User: A glutamate sits beside a largely hydrophobic helix on this endolysin, where an antibody Fv is modelled to bind.

The target is: MIKRTAKYVCAVTAVVGLVIATHGNEIRTSEKGLLLIGNAEGCMQKPYQCPADVLTVGIGTTDAVERINRNKIYTLQEVAELYTKGIKQAEKCVNTYANGQAMPQGGFDALTSITFNVGCGRLKNSILFKMARKGYSKGMCGQFERWIYADGKPLKGLIERRQKETALCLGS

The starting heavy (VH) and light (VL) chains are: VH: EVQLVESGGGLVQPGGSLRLSCAASGFTSIFYIDHWVRQAPGKGLEWVASIFVVVGITSYADSVKGRFTISADTSKNTAYLQMNSLRAEDTAVYYCARVLPRKRGQERKEYWGQGTLVTVSS VL: DIQMTQSPSSLSASVGDRVTITCRASQSISNRLAWYQQKPGKAPKLLIYSASSLQSGVPSRFSGSRSGTDFTLTISSLQPEDFATYYCQQDYGFTLTFGQGTKVEIK

This is the structural model for those sequences.
């Protein structure tokens, strides 16, 4: 068993607390949504290469959000700022392409979570977003389970995340 | 029903110590900031200390740094103010306040206790 | 530390008067300023948050405004129950800082 060093691992709850305290009035994603995303992505204060060989820091922050300084150790507040920016980008996508303003809170959180993970470009023409554009339905929530693959293989972590997003969507 | 109840005030001699408690009930979110605010007789409000437990941040007014310690026991939903090296100018009513994160489209949620009197006198 | 300078320290006014109280922050605090009313022997009561947002249950004669780091509380027509002490308060960051207070008294 290889022990992972915890030196630069951050507490997701602390980052979410900073986001809510400093930017809560700027985002719609709920506490539950922010925790779901954060727990699924994990948190690192030092940049690393994710399995897809993408430079990543904080809670799932890549260059798609902001240019990452590979040699920097990010503070908790800086991680919170990056997370806020990533959440705002995902919310904008959901509002623009998935009828986000018509979604109940659970549907909005679930759509934001999958968008944060998968990216807007891949989702905007998906059956999930096409159904969402027609308005919220519990049938729409059945589409999350389709998004479980990386390099043609289903990933256990994605399956588990989609199940949590489905539950949040259905509990709307 | 949401409540904050302060306790632990009383009379103490200069140089003495006292611990205030702020017992909270009826709250469901873990995302809150607890504050202690004091008011000397006939004077204005003065912030004393704050704690944001889930973030691990505490902060103190300059007038109390090194003498006062804010802490919390989340299992008892209680915040504490340990006051050491008390001075006559620490005589005040001490309020606890809890501020909840403002959700988009909602009014600010904050709650105050009724205060507990601390008198520092020989 | 963010300092809040509130003025005046006291004022005398009659029922029906327009009352203006100002508060200046020592640095930018965005709109993270609140106004409180306090009567003797009672905890402070929130009137205005986010510089200009009226708390539920507070009469519409109360209003708040911001210009840069200058903040104003206005009572458009003073009522008997408005004789009290008023405080501004910032919550930018993880500290609270109060102004010195303004006592509004019957003329």
């Amino acid at each position: 068993m290889i022990k992972r060093t915890a030196k630069y691992v951050c507490a997701v709850t602390a980052v979410v607390g900073l986001v809510i305290a400093t930017h809560g009035n700027e985002i719609r994603t709920s506490e539950k949504g922010l925790l779901l995303i954060g727990n699924a992505e994990g948190c690192m204060q030092k940049p690393y290469q994710c399995p897809a060989d993408v430079l990543t820091v904080g809670i799932g922050t890549t260059d798609a959000v902001e240019r990452i300084n590979r040699n920097k150790i990010y503070t908790l507040q800086e991680v919170a700022e990056l997370y806020t920016k990533g959440i705002k980008q995902a919310e904008k996508c959901v509002n623009t392409y998935a009828n986000g303003q018509a979604m109940p809170q659970g549907g909005f959180d679930a759509l934001t979570s999958i968008t944060f993970n998968v990216g807007c470009g891949r989702l905007k023409n998906s059956i999930l977003f096409k159904m969402a554009r027609k308005g919220y339905s519990k049938g729409m929530c059945g589409q999350f389970e389709r998004w479980i693959y990386a390099d043609g293989k289903p990933l256990k972590g994605l399956i588990e995340r989609r199940q949590k997003e489905t539950a949040l969507c259905l509990g709307s | 029903e949401v409540q904050l109840v302060e306790s632990g005030g009383g009379l103490v001699q200069p140089g003495g110590s006292l611990r205030l408690s702020c017992a909270a009930s009826g709250f469901t979110s873990i995302f809150y900031i607890d504050h202690w605010v004091r008011q000397a007789p006939g004077k204005g409000l003065e912030w004393v200390a704050s704690i944001f437990v889930v973030v691990g941040i505490t902060s103190y007014a300059d007038s109390v740094k090194g003498r006062f310690t804010i802490s919390a026991d989340t299992s008892k939903n209680t915040a504490y103010l340990q006051m050491n090296s008390l001075r006559a100018e620490d005589t005040a009513v001490y309020y606890c306040a809890r501020v909840l994160p403002r959700k988009r489209g909602q009014e600010r949620k904050e709650y105050w206790g009724q205060g507990t009197l601390v008198t520092v006198s020989s | 530390d963010i300092q809040m300078t509130q003025s005046p320290s006291s004022l005398s006014a009659s029922v029906g008067d327009r009352v203006t109280i100002t508060c200046r922050a020592s640095q930018s605090i965005s709109n993270r300023l609140a106004w409180y009313q306090q009567k003797p022997g009672k905890a402070p009561k929130l009137l205005i948050y986010s510089a200009s947002s009226l708390q539920s249950g507070v009469p519409s004669r109360f209003s708040g405004s911001r210009s840069g780091t200058d903040f104003t509380l206005t009572i458009s027509s003073l009522q008997p129950e408005d004789f009290a002490t008023y405080y501004c308060q910032q919550d930018y960051g993880f500290t609270l800082t109060f102004g010195q207070g303004t006592k509004v008294e019957i003329k």

How do they meet?

Advisor: Every structure and outcome here is a computer prediction of binding, not a measurement. Numbering runs sequentially along each chain.

The glutamate, target E31, accepts a hydrogen bond from heavy S29. Heavy F31 lies across target V16, G17, I20, E31 and L35. Along the helix, heavy F52 covers target G17 and A21, heavy V55 meets A14, G17 and L18, and heavy P101 touches I20. Heavy R104 reaches target loop residue I27. Light R32 hydrogen-bonds to the backbone of target A21, while light F94 rests on L18, A21 and T22.

Each step is compared with the template, the best design so far.

User: Would heavy R102Y+G105N disrupt binding to the target?

Advisor: No, predicted binding looks undisturbed. Heavy R102 only grazes target G24 and N25, whereas tyrosine rests against N25 and forms a backbone-to-backbone hydrogen bond with it. Heavy 105 makes no lasting contact either way. The new contacts bring no evident benefit, and the template stays.

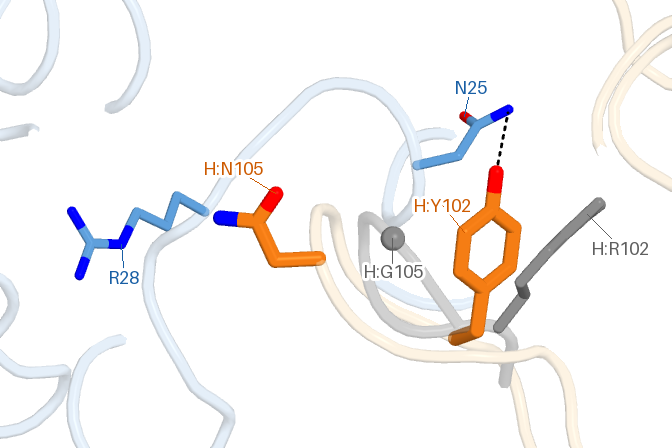
Heavy R102Y+G105N near target N25 and R28, with old side chains gray, new ones orange and target residues blue. These views use one predicted model apiece and draw its polar contacts as dashes; the text follows the consensus of the predictions, so the two can differ.

User: What happens to affinity when heavy F52W is introduced?

Advisor: Predicted affinity falls steeply. Heavy F52, in CDR-H2, lies against target G17 and A21, but the tryptophan variant cannot be placed reliably. Such small target residues let a ring approach the helix closely, and the larger indole may not fit. Phenylalanine stays.

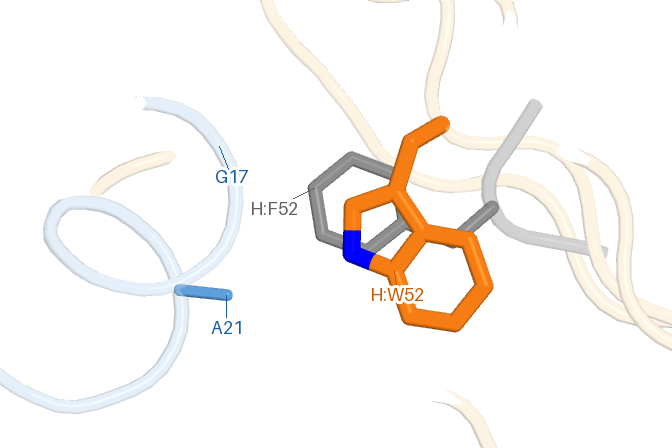
Heavy F52W beside target G17 and A21.

User: Is the heavy F31G+R104M variant a stronger or weaker binder than the template?

Advisor: Much weaker, by prediction, with no dependable binding arrangement. Glycine removes the CDR-H1 ring spanning target V16 through L35, and methionine replaces the arginine against target I27. Losing that broad ring contact is a plausible cause, but the substitutions are not separated. Neither is kept.

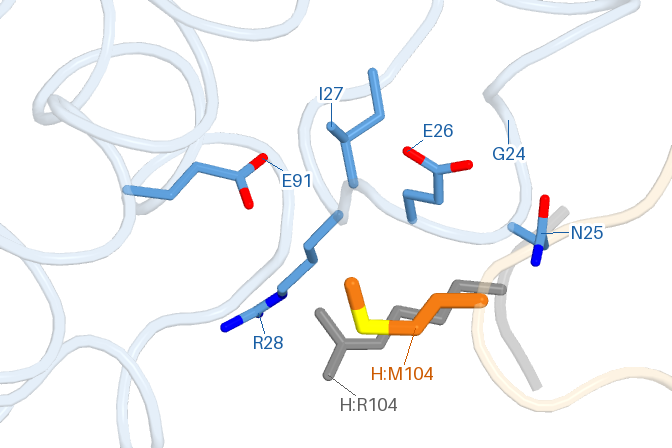
Heavy R104M with target G24 through R28, and E91.

User: Would heavy V55W+R102W make the binder better?

Advisor: Probably not; it looks far worse, and no convincing complex emerges. Heavy V55 fits against target A14, G17 and L18, while heavy R102 skims G24 and N25. Either tryptophan might crowd the surface. The template stands.

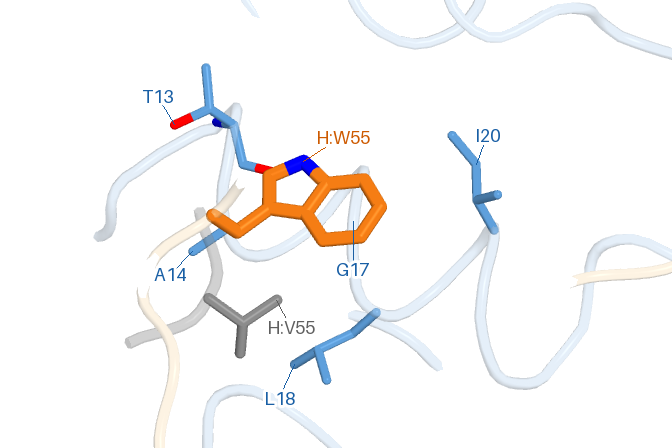
Heavy V55W near target T13, A14, G17, L18 and I20.

User: For heavy V55Y, which way does binding move?

Advisor: Neither way appreciably, in the prediction. Tyrosine leaves target A14 and L18, keeps G17, and reaches I20 and E31, hydrogen-bonding to the glutamate. Heavy I33, F52 and I57 pick up target A21, I20 and A14, respectively. However, heavy S29 loses its bond to target E31, and heavy F31 loses V16 and G17. Gains and losses seem to cancel, so valine stays.

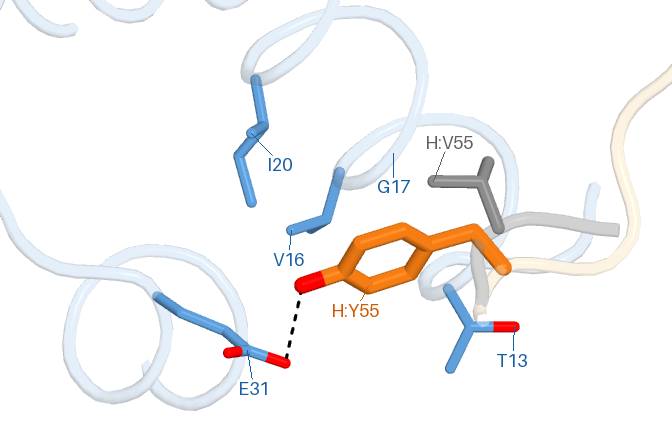
Heavy V55Y with target T13, V16, G17, I20 and E31, the old binder overlaid on the new pose.

User: Predict the consequence of heavy V99M+G105N for target engagement.

Advisor: Probably stronger engagement. Neither CDR-H3 position touches the target consistently before or after, and light F94 loses target A21, so contacts do not explain the gain. An effect on loop shape is conceivable. Both substitutions enter the template.

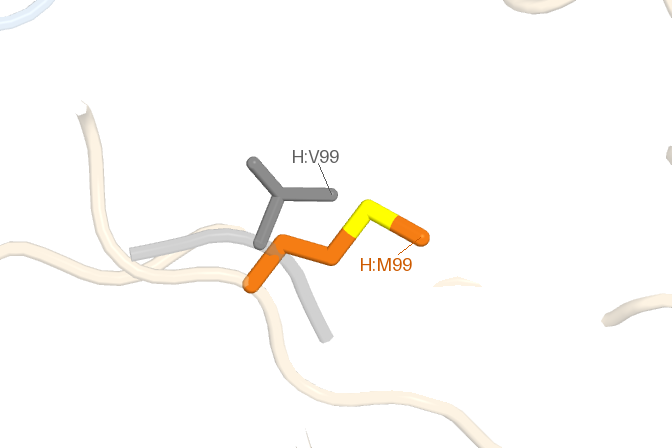
Heavy V99M, with no target residue near enough to draw.

User: Would heavy F31I disrupt binding?

Advisor: Yes, predicted binding weakens. Isoleucine retains target G17, I20 and E31 but misses V16 and L35. Heavy I30 takes over target L35 and hydrogen-bonds to E31 through its backbone, and heavy V54 gains T13. Meanwhile, light R32 loses its bond to target A21, and light F94 leaves L18. A shorter, branched side chain apparently cannot replace the flat ring, which stays.

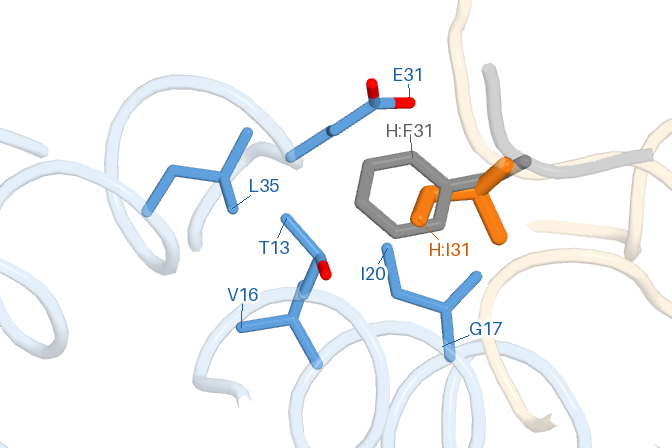
Heavy F31I among target T13, V16, G17, I20, E31 and L35.

User: What happens to affinity with heavy S29F+R104Q?

Advisor: Computed affinity falls. Phenylalanine gives up the serine's hydrogen bond to target E31 and finds no replacement contact. Glutamine preserves what heavy R104 does in this template: a backbone bond with target G24 and packing against N25 and I27. Heavy V54 gains target T13, light F94 gains T22, and light N31 bonds to N25. The missing hydroxyl is the likelier cause, though it is not isolated. Both substitutions are dropped.

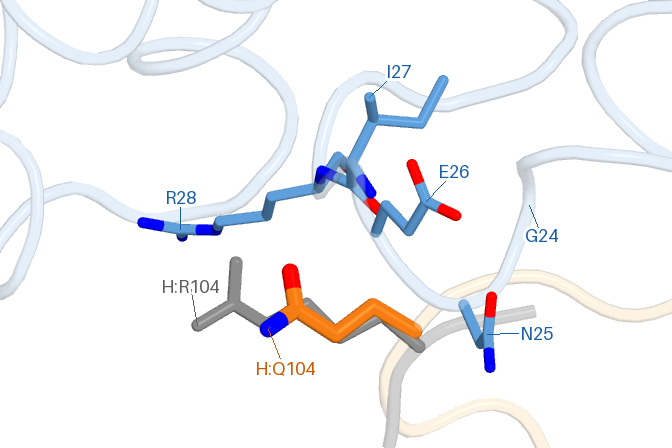
Heavy R104Q alongside target G24 through R28.

User: Is heavy V54M stronger or weaker than the template?

Advisor: It is predicted to be much weaker. Both side chains merely brush target T13 and A14, and light F94 actually gains A21 and T22, so contacts leave the drop unexplained. Valine's branched shape may help organize CDR-H2, and it stays.

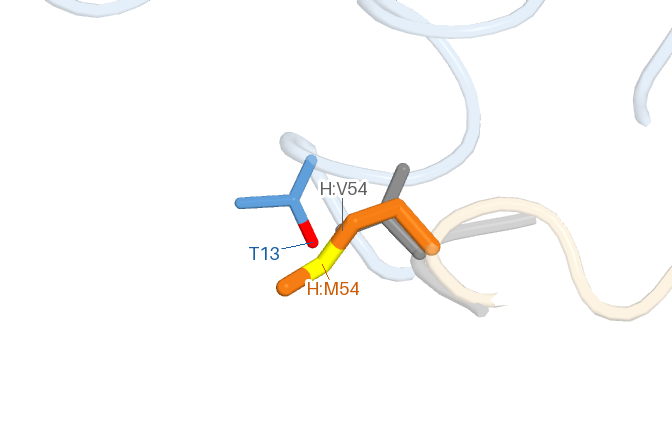
Heavy V54M near target T13.

User: Would heavy V55A+R102P make the binder better?

Advisor: Probably, yes. Alanine keeps only target L18, giving up A14 and G17. Proline settles against target A21 and N25, where arginine only skimmed G24 and N25, and light F94 gains A21 and T22. A stiffer CDR-H3 or less bulk at heavy 55 could improve the fit; neither can take sole credit. The pair joins the template.

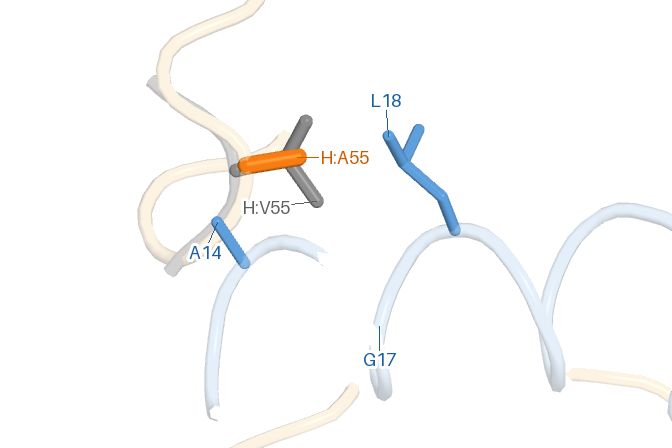
Heavy V55A facing target A14, G17 and L18.

User: In which direction does heavy F31D+F52Y move binding?

Advisor: Downward: modelled binding deteriorates. Aspartate holds none of heavy F31's contacts, and its charge is a poor match for a greasy patch beside target E31. Tyrosine keeps target G17 and A21 and adds I20. The binder shifts, bringing heavy I33 and I57 onto the helix, but heavy A55 leaves target L18, and the hydrogen bonds from heavy R104 to target G24 and light R32 to target A21 disappear. Aspartate seems the likelier culprit; neither substitution is kept.

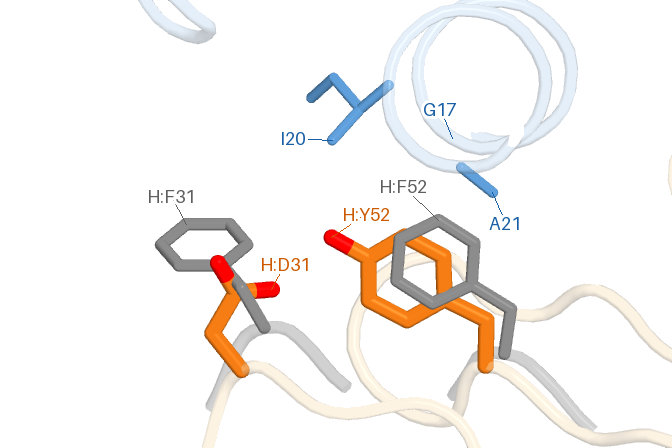
Heavy F31D+F52Y with target G17, I20 and A21, the old binder overlaid on the new pose.

User: Predict how heavy P102W + light R32V affects engagement.

Advisor: Probably far weaker engagement. Tryptophan trades proline's fit against target A21 and N25 for a glancing touch on G24 and N25. Valine, in CDR-L1, has no side-chain donor to replace arginine's bond to the target A21 backbone. Heavy R104 also loses target R28. Either substitution could contribute, and the template is unchanged.

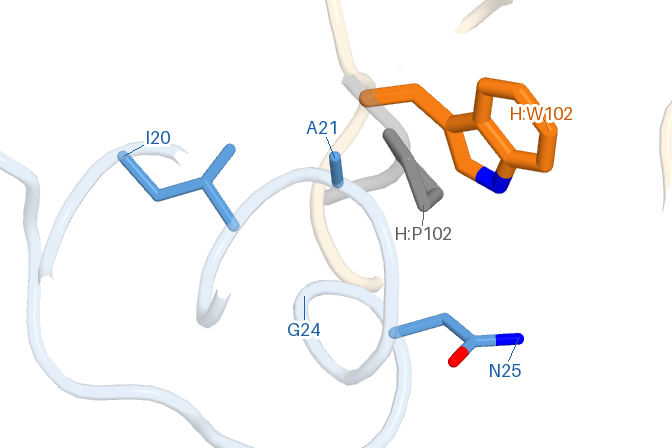
Heavy P102W near target I20, A21, G24 and N25.

User: Would heavy K103L disrupt binding?

Advisor: No, it enhances predicted binding. Lysine's salt bridge with target E31 gives way to leucine packing against G24, I27 and S30. Heavy R104 adds a backbone bond with target I27, heavy F31 reaches T13, and light N31 bonds to N25, although heavy P102 loosens from A21 and N25. Covering the target loop may be worth more than an ion pair that competes with water. This becomes the template.

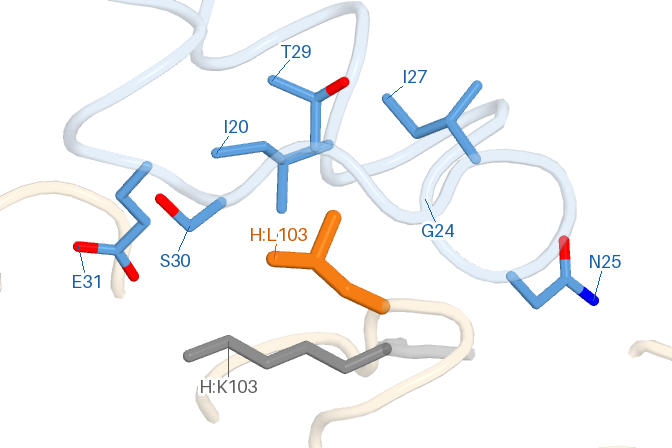
Heavy K103L amid target I20, G24, N25, I27, T29, S30 and E31.

User: What happens to affinity with heavy F31R+P102L?

Advisor: Expected affinity falls sharply. Arginine forms a salt bridge with target E31 but abandons the ring's broad packing. Leucine rests on target N25 and bonds to it backbone to backbone, where proline now only grazes the surface. Heavy I33 and I57 gain helix contacts, while heavy S29, I30 and A55 lose target E31, T13 and L18, respectively. The charge pair seems poor compensation for the ring, though losing proline may also matter. Neither is adopted.

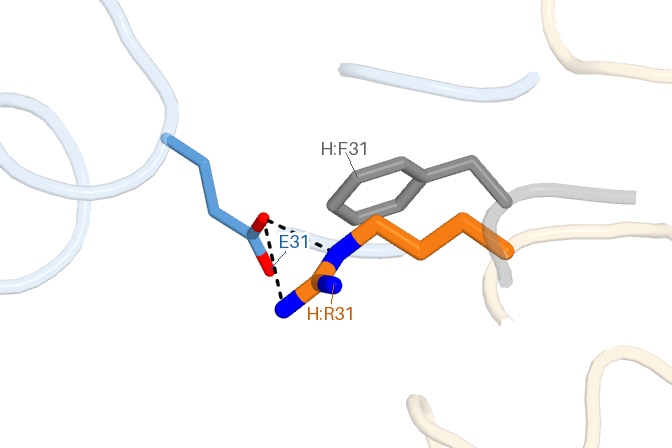
Heavy F31R with target E31, the old binder overlaid on the new pose.

User: Is heavy I33L + light R32V stronger or weaker than the template?

Advisor: Weaker, as modelled. Heavy I33's faint touch on target A21 vanishes with leucine, and valine removes light R32's hydrogen bonding to the backbone of target A21 and T22. Heavy F31 also loses target T13. Both variants carrying light R32V decline, which points to the arginine without isolating it. The template stays.

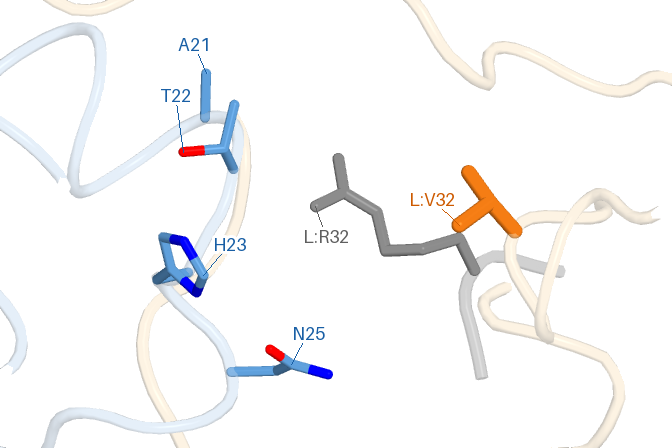
Light R32V near target A21, T22, H23 and N25.

User: Which design is best overall, and what does this target want?

Advisor: The best carries heavy V55A+V99M+R102P+K103L+G105N, with the light chain unchanged. Its interface is confidently modelled, and its predicted binding is far better than the starting design's.

Its sequences are: VH: EVQLVESGGGLVQPGGSLRLSCAASGFTSIFYIDHWVRQAPGKGLEWVASIFVVAGITSYADSVKGRFTISADTSKNTAYLQMNSLRAEDTAVYYCARMLPPLRNQERKEYWGQGTLVTVSS VL: DIQMTQSPSSLSASVGDRVTITCRASQSISNRLAWYQQKPGKAPKLLIYSASSLQSGVPSRFSGSRSGTDFTLTISSLQPEDFATYYCQQDYGFTLTFGQGTKVEIK

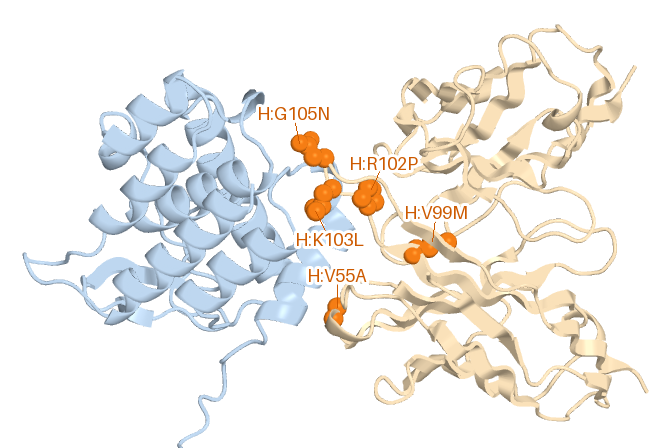
The whole final complex, with target pale blue, binder pale orange and side chains differing from the start as orange spheres.

The predictions favor close hydrophobic coverage of the helix: phenylalanine at heavy 31 across target T13 to L35, phenylalanine at heavy 52 over G17 and A21, and light F94 against L18, A21 and T22. At the target loop, they favor leucine at heavy 103, with heavy R104 pairing backbone to backbone with target G24 and I27.

They also support keeping the hydrogen-bond donors heavy S29, for target E31, and light R32, for the helix backbone, although both are only changed alongside other residues. Heavy A55 with P102, and heavy M99 with N105, are favored as pairs.

They argue against tryptophan at heavy 52, methionine at heavy 54, and smaller or charged replacements for heavy F31. Variants with tryptophan at heavy 55 or 102 also fare poorly. Above all, they discourage giving up close packing for a salt bridge to target E31.